# Editing an antibody Fv against a DUF427 protein

The surface this antibody covers is built from strands, short helices and loops, with nonpolar patches set among charged side chains. It belongs to a DUF427 domain-containing protein from Rhodobacterales. All structures here are computed, and every change in binding is a prediction that has not been measured.

Target: MGTEPEIVIEPAPGNWSIRAQGAVIGDTSRALLLRENGYEPVLYVPRDDLQMVFFDASDKTTHCPHKGDATYYHLVGKNRRDENVAWSYEAPIDAMTKIAGHLAFHKGAVTIDLVS

Starting Fv: VH: DVQLQESGPSLVKPSQTLSLTCSVTGDSFPRDAWSWIRKFPGNRLEYMGFVASNGLTYYNPSLKSRISITRDTSKNQYYLDLNSVTTEDTATYYCANYNLDYWGQGTLVTVSA VL: DIVLTQSPATLSVTPGNSVSLSCRASQSIIINFHWYQQKSHESPRLLIKYISTLESGIPSRFSGSGSGTDFTLSINSVETEDFGMYFCQQALRRNPTFGGGTKLEIK

Backbone model:
Amino acid sequence: MGTEPEIVIEPAPGNWSIRAQGAVIGDTSRALLLRENGYEPVLYVPRDDLQMVFFDASDKTTHCPHKGDATYYHLVGKNRRDENVAWSYEAPIDAMTKIAGHLAFHKGAVTIDLVS
Amino acid sequence: DVQLQESGPSLVKPSQTLSLTCSVTGDSFPRDAWSWIRKFPGNRLEYMGFVASNGLTYYNPSLKSRISITRDTSKNQYYLDLNSVTTEDTATYYCANYNLDYWGQGTLVTVSA
Amino acid sequence: DIVLTQSPATLSVTPGNSVSLSCRASQSIIINFHWYQQKSHESPRLLIKYISTLESGIPSRFSGSGSGTDFTLSINSVETEDFGMYFCQQALRRNPTFGGGTKLEIK
Repeated sequence: MGTEPEIVIEPAPGNWSIRAQGAVIGDTSRALLLRENGYEPVLYVPRDDLQMVFFDASDKTTHCPHKGDATYYHLVGKNRRDENVAWSYEAPIDAMTKIAGHLAFHKGAVTIDLVS
Repeated sequence: DVQLQESGPSLVKPSQTLSLTCSVTGDSFPRDAWSWIRKFPGNRLEYMGFVASNGLTYYNPSLKSRISITRDTSKNQYYLDLNSVTTEDTATYYCANYNLDYWGQGTLVTVSA
Repeated sequence: DIVLTQSPATLSVTPGNSVSLSCRASQSIIINFHWYQQKSHESPRLLIKYISTLESGIPSRFSGSGSGTDFTLSINSVETEDFGMYFCQQALRRNPTFGGGTKLEIK
């Protein structure tokens, strides 16, 4: 019985916007889509394509045996602070090097739209 | 709503440092970022840079050797220092929030001998 | 840096007529593109954000459109209070730039 998840990382075609609290906090033509069996696909956005002024580093870390250690970010907007809503694998395991330096977001914390 | 007000000298001599203050009042969340923009005679606008409450800064590369933007979050004040000014730095200087939807009234700074 | 080129430099119009102002970008812009108005002795005022979203309090005679490198501000039935300068602006990452402006003046 195969218990290891199959993870596929591919470019996410098109131009994407990321919005929070009424503001565009990033846009990218270089997003990655991570597909993992049993989970909904997750969009990974390059750090360089995000408005990092709205993110504070968190003390939270987690470990995934299939990806590595995740660091977390708070999203701080004009009206509220959303804690631990984004994560990044800055030093992932070798198989996951493509997502290094990308952020992903909890569903509902941001609005991600394909613009074109 | 948020309100921004620039203050500082209206006349600065060449080679001196231009120093301005942005005072922020009103219903603002303290985790915003504050920008400086200037408008030259002839209506050209130039984004100068920002400082965020979390310490991040950005400076327009054309100004990077001469500009410093700093903050005192306890006073809700943000400061522009532009070193070694010339007459070409004569402009109206504005502070604004990061997304540029709230602007101060602007202050004219003339650089002249 | 992304260069924004606005045209025309000056646009004369009789109140009641409609106009369109053009802004062309040197590189493609995804969504972070905005329009500002500046009347004499006033600060810039945000009109349109994210290409086509009307800012709160802005009259519906203003609209924005475009994609890629070509963007347009339209004013339906120009009113006398609309005269002044109009600037486009892009905010890709940390490197914002403005267009050179279009002066809207009474014919």

Numbering runs sequentially along each chain, without an antibody scheme. Binder residues are marked VH or VL, and unmarked residues are the target's. Each candidate is made from and compared with the working design, the best so far.

## CDR-H1 and its neighbours

Q: VH R31 forms a salt bridge with D56 and touches V76, but lies near the like-charged R81. VH S53 and VL T53 have no steady contacts. What do VH R31F, VH S53F and VL T53E do?

A: The candidate is a better predicted binder and becomes the working design. VH F31 lies along K78 through R81, with a backbone hydrogen bond to K78. VH F53 covers D56 and V76, and VL E53 pairs with R19. Added packing, relief of repulsion and the new salt bridge may all contribute.

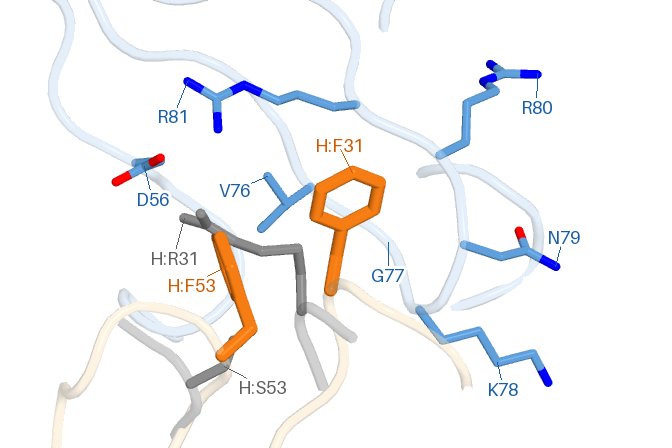
VH R31F and VH S53F near D56 and V76 through R81, with old side chains gray, new ones orange and target residues blue. The close-ups each come from a single predicted structure, whose polar contacts are dashed; the discussion ignores those that don't recur across predictions.

Q: VH F31 rests on K78 through R81, and VL E53 pairs with R19. How do VH F31I and VL E53T fare?

A: They are predicted to be deleterious. VH I31 sits against A20, Q21, F54 and L75 instead, and the R19 salt bridge disappears. Either change could be responsible.

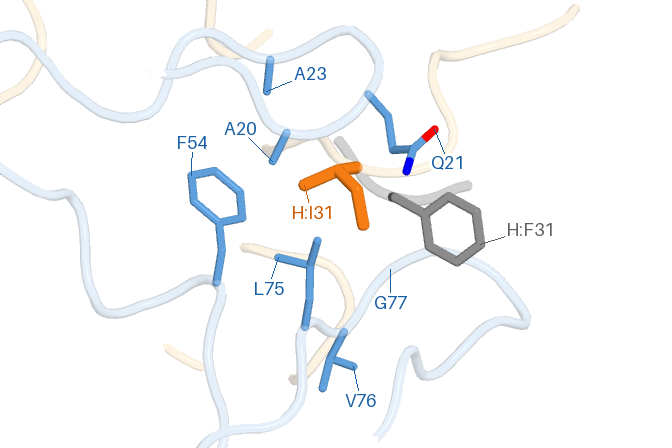
VH F31I near A20, Q21, F54 and L75, with the old binder laid onto the new pose.

Q: VH A33 grazes V53, VH D101 grazes K78, and VL N32 just reaches V24, D27 and Q51. What follows from VH A33K, VH D101S and VL N32E?

A: The set is predicted to be neutral and is not kept. VH K33 hydrogen-bonds to Q51, but VH Y98 loses that partner. VL E32 meets V24 and D27, bringing two negative charges together. Gains and costs may cancel.

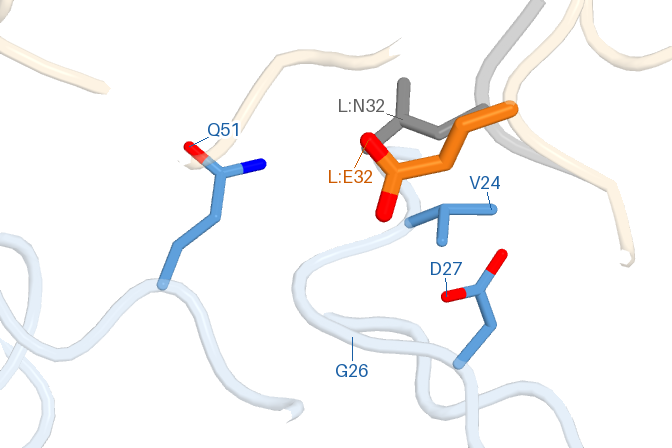
VL N32E beside V24, G26, D27 and Q51.

## CDR-L1 and the surrounding loops

Q: VH N54 hydrogen-bonds to D56. VH Y98 bonds to Q51 and lies against V53 and F54. VL I30 nestles among N15, D27, T28, S29 and V115. What about VH N54K, VH Y98N and VL I30H?

A: This is a much poorer predicted binder. The model cannot place it reliably, so no new contacts explain the result.

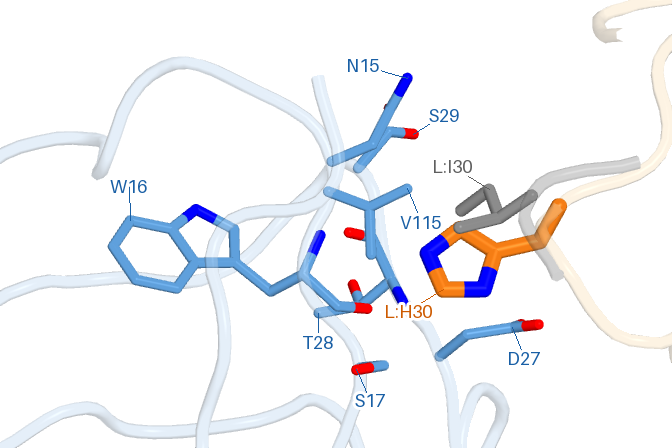
VL I30H near N15, D27, T28 and V115, with the variant laid onto the earlier design's pose.

Q: VH F53 covers D56 and V76, VL I30 occupies its patch, and VL E53 pairs with R19. What happens with VH F53A, VL I30V and VL E53M?

A: The combination is predicted to be strongly deleterious. VH A53 and VL M53 make no lasting contact, and VL V30 reaches only N15 and D27. Smaller side chains and a missing charge probably leave too little holding the target.

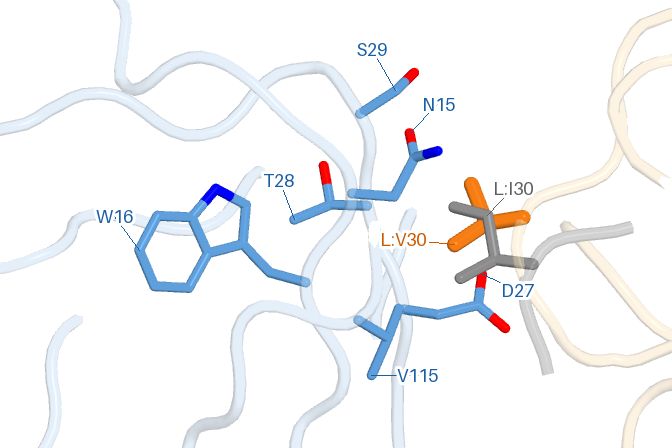
VL I30V near N15, D27, T28, S29 and V115.

Q: VH F31 lines K78 through R81, and VH Y98 contacts Q51, V53 and F54. VL Y50 covers A23 and V24 and bonds to the V24 backbone. How do VH F31S, VH Y98N and VL Y50M compare?

A: A much poorer predicted binder results. VH S31 touches V76 and bonds to the G77 backbone, VH N98 keeps only a hydrogen bond to Q51, and VL M50 touches only V24. The polar bonds apparently cannot replace the surface the rings covered.

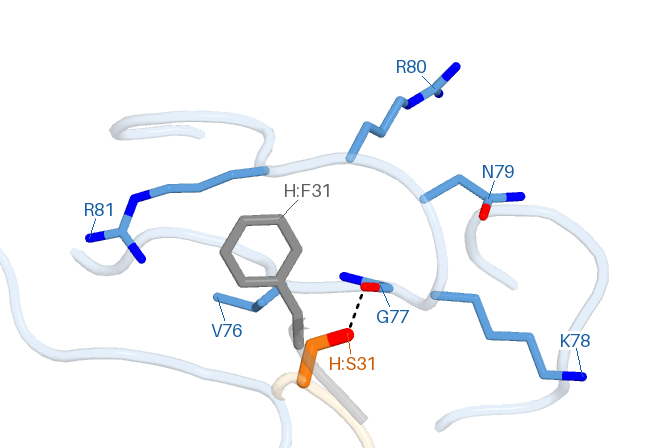
VH F31S beside V76 through R81.

Q: VL I30 spans N15, D27 through S29, and V115. VL R93 bonds to the D48 backbone and pairs with D49, while VL R94 has no steady partner. What do VL I30N, VL R93H and VL R94M bring?

A: They are predicted to be highly deleterious. VL N30 hydrogen-bonds to D27, VL H93 hydrogen-bonds to D49, and VL M94 touches G26 and Q51. The lost packing and salt bridge likely outweigh these gains.

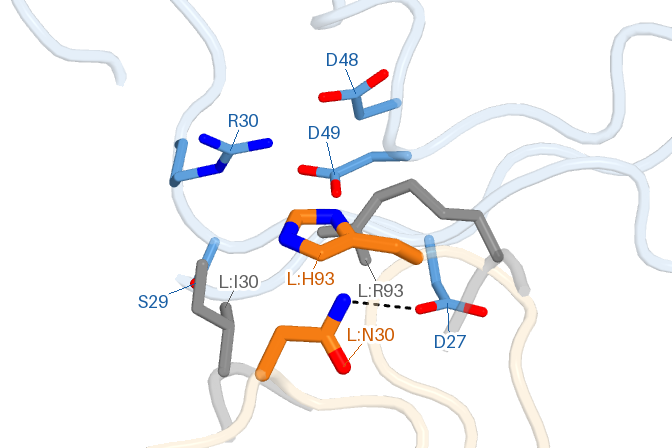
VL I30N and VL R93H near D27, D48 and D49, with the old binder laid onto the new pose.

Q: VH F29 leans on K78, VL I30 sits by N15 and V115, and VL E53 pairs with R19. What is the effect of VH F29D, VL I30N and VL E53Q?

A: The candidate is a far poorer predicted binder. The pose moves, VH D29 and VL N30 only brush the target, and VL Q53 has no steady partner. Glutamine resembles glutamate in shape but lacks the charge to pair with R19, which may be part of the cost.

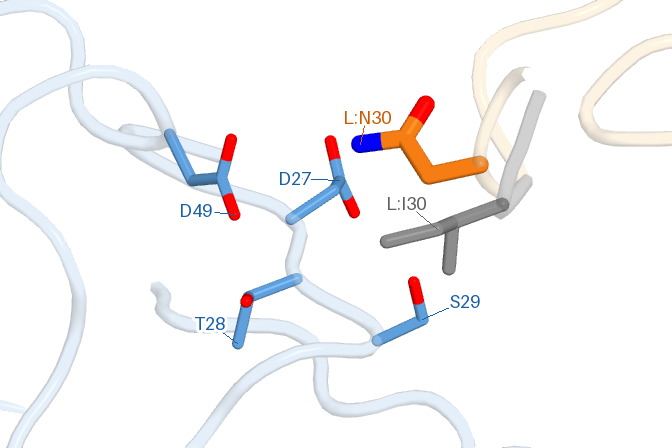
VL I30N near D27, T28, S29 and D49, with the old binder laid onto the new pose.

## The CDR3 loops and the two flanks

Q: VH N99 lightly touches A23 and F54, and VL L92 just reaches D27. How do VH N99L and VL L92R fare?

A: The pair is predicted to be beneficial, and this candidate becomes the working design. VH L99 rests on A23, and VL R92 forms salt bridges with D27 and D49. VL A91 gains a backbone hydrogen bond to Q51, while VL R93 loses its D49 salt bridge. Both new side chains seem better matched to their surroundings, one nonpolar and one acidic, though neither is tested alone.

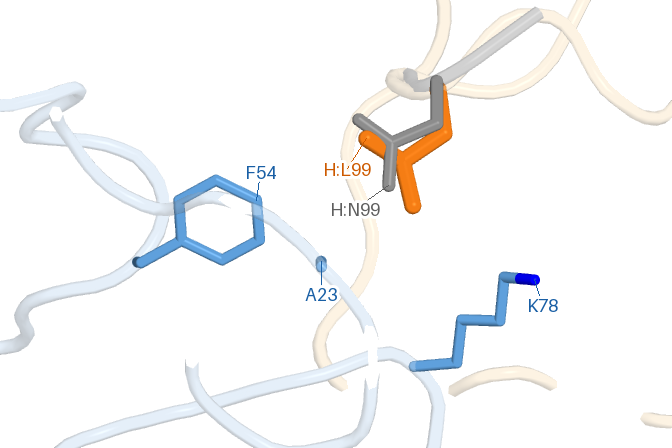
VH N99L near A23, F54 and K78.

Q: VH F31 covers V76 and K78 through R81, VL I30 contacts N15, D27, T28 and V115, and VL Y50 bonds to the V24 backbone. What of VH F31R, VL I30Y and VL Y50F?

A: The outcome is a much poorer predicted binder with no dependable pose. Restoring a positive charge near R81, adding bulk and removing a hydroxyl are all possible causes, but there are no contacts to distinguish them.

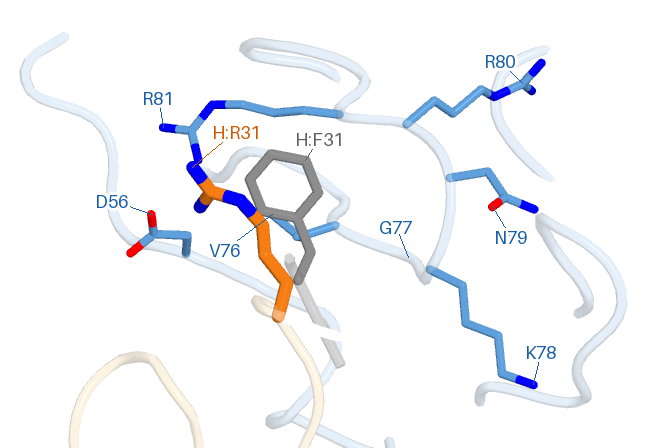
VH F31R near D56 and V76 through R81.

Q: VH P30 touches N79, VH F31 lies along the same loop, and VL P96 has no steady contact. What do VH P30T, VH F31Y and VL P96V change?

A: Together they are predicted to be neutral, so the working design stays. VH T30 hydrogen-bonds to N79 and the K78 backbone, VH Y31 keeps the old ring's contacts, and VL V96 remains unengaged. Extra hydrogen bonds may gain little where they merely replace bonds to water.

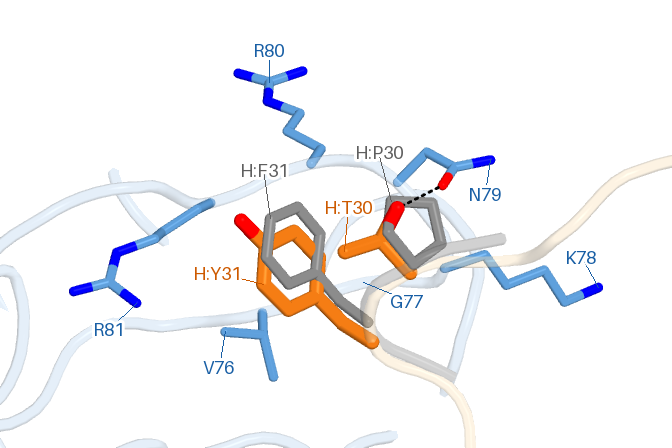
VH F31Y and VH P30T beside V76 through R81.

Q: VH Y98 bonds to Q51, VH L99 rests on A23, and VL I30 contacts N15, D27, T28 and V115. How do VH Y98F, VH L99I and VL I30R compare?

A: They yield a poorer predicted binder. VH F98 keeps its packing but loses the hydrogen bond, and VH I99 touches K78 instead of A23. VL R30 pairs with D27 but gives up T28 and V115. The new salt bridge seems insufficient to offset these losses.

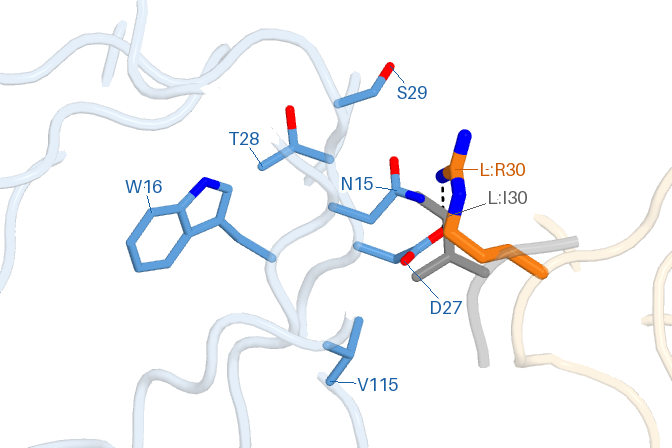
VL I30R near N15, D27, T28 and V115.

Q: VH A33 grazes V53, and VL I30 spans its patch from N15 to V115. What comes of VH A33I and VL I30K?

A: The edits are predicted to be strongly deleterious. VH I33 meets V53 and F54, but VL K30 touches only D27. The pose shifts, and VH F31 loses its backbone bond to K78. Added bulk at VH 33 or lost packing at VL 30 could be the cause.

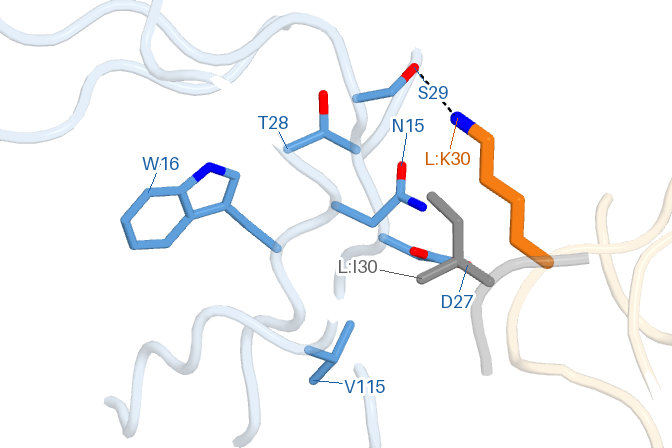
VL I30K near N15, D27, T28 and V115.

## Around V53 and the K78 loop

Q: VH F31 covers V76 and K78 through R81, and VH F50 touches V53. What do VH F31W and VH F50L do?

A: They are predicted to be neutral and are not adopted. Both new residues keep the old contacts, suggesting that these sites tolerate some variation in size.

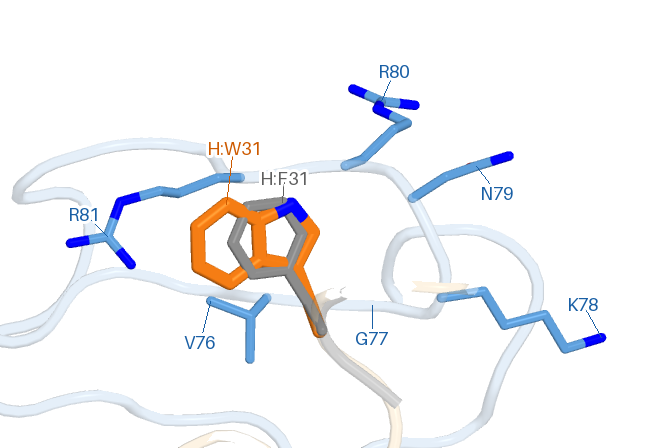
VH F31W beside V76 through R81.

Q: VH F31 lines the K78 loop, and VL N32 brushes V24, D27 and Q51. How do VH F31V and VL N32Q fare?

A: This candidate is neither a better nor a poorer predicted binder, and the working design stands. In a shifted pose, VH V31 meets V53 and F54 and makes a backbone bond with V76. VL Q32 hydrogen-bonds to D27 and Q51. These contacts may compensate for those lost along the loop, so a ring at VH 31 is not indispensable.

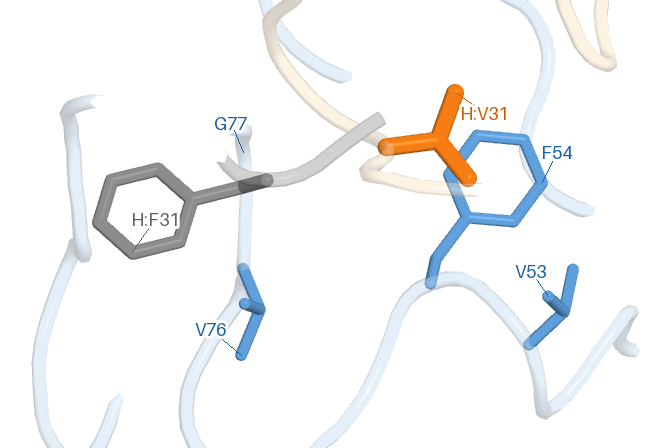
VH F31V near V53, F54, V76 and G77, with the old binder laid onto the new pose.

## What this surface asks of a binder

The best design overall carries VH R31F, VH S53F, VH N99L, VL T53E and VL L92R. It is a better predicted binder than the start, with a confidently modelled interface.

Final Fv: VH: DVQLQESGPSLVKPSQTLSLTCSVTGDSFPFDAWSWIRKFPGNRLEYMGFVAFNGLTYYNPSLKSRISITRDTSKNQYYLDLNSVTTEDTATYYCANYLLDYWGQGTLVTVSA VL: DIVLTQSPATLSVTPGNSVSLSCRASQSIIINFHWYQQKSHESPRLLIKYISELESGIPSRFSGSGSGTDFTLSINSVETEDFGMYFCQQARRRNPTFGGGTKLEIK

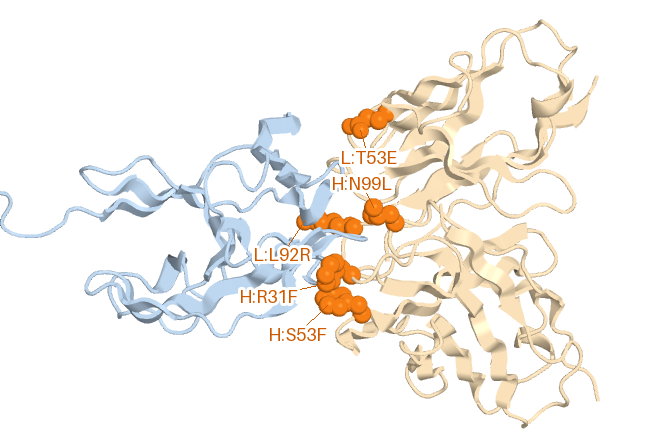
The whole final complex, with the target pale blue, the binder pale orange and side chains that differ from the start as orange spheres.

Because edits always come in groups, preferences at single positions are inferences. On VH, the predictions favor an aromatic residue at 31 along K78 through R81, although valine is tolerated in a shifted pose alongside VL N32Q. They also favor VH F53 over D56 and V76, VH L99 against A23, and VH Y98, whose ring covers V53 and F54 while its hydroxyl can bond to Q51.

On VL, they favor I30 against N15, T28 and V115, and Y50 against A23 and V24. Charges are favored where they meet their opposites: VL E53 at R19, and VL R92 and VL R93 by the acidic D27, D48 and D49.

The predictions argue against replacing VL I30 or VH Y98, or removing the charge at VL 53, since every candidate that does so is a poorer predicted binder. They also discourage trading broad packing for an isolated hydrogen bond or salt bridge.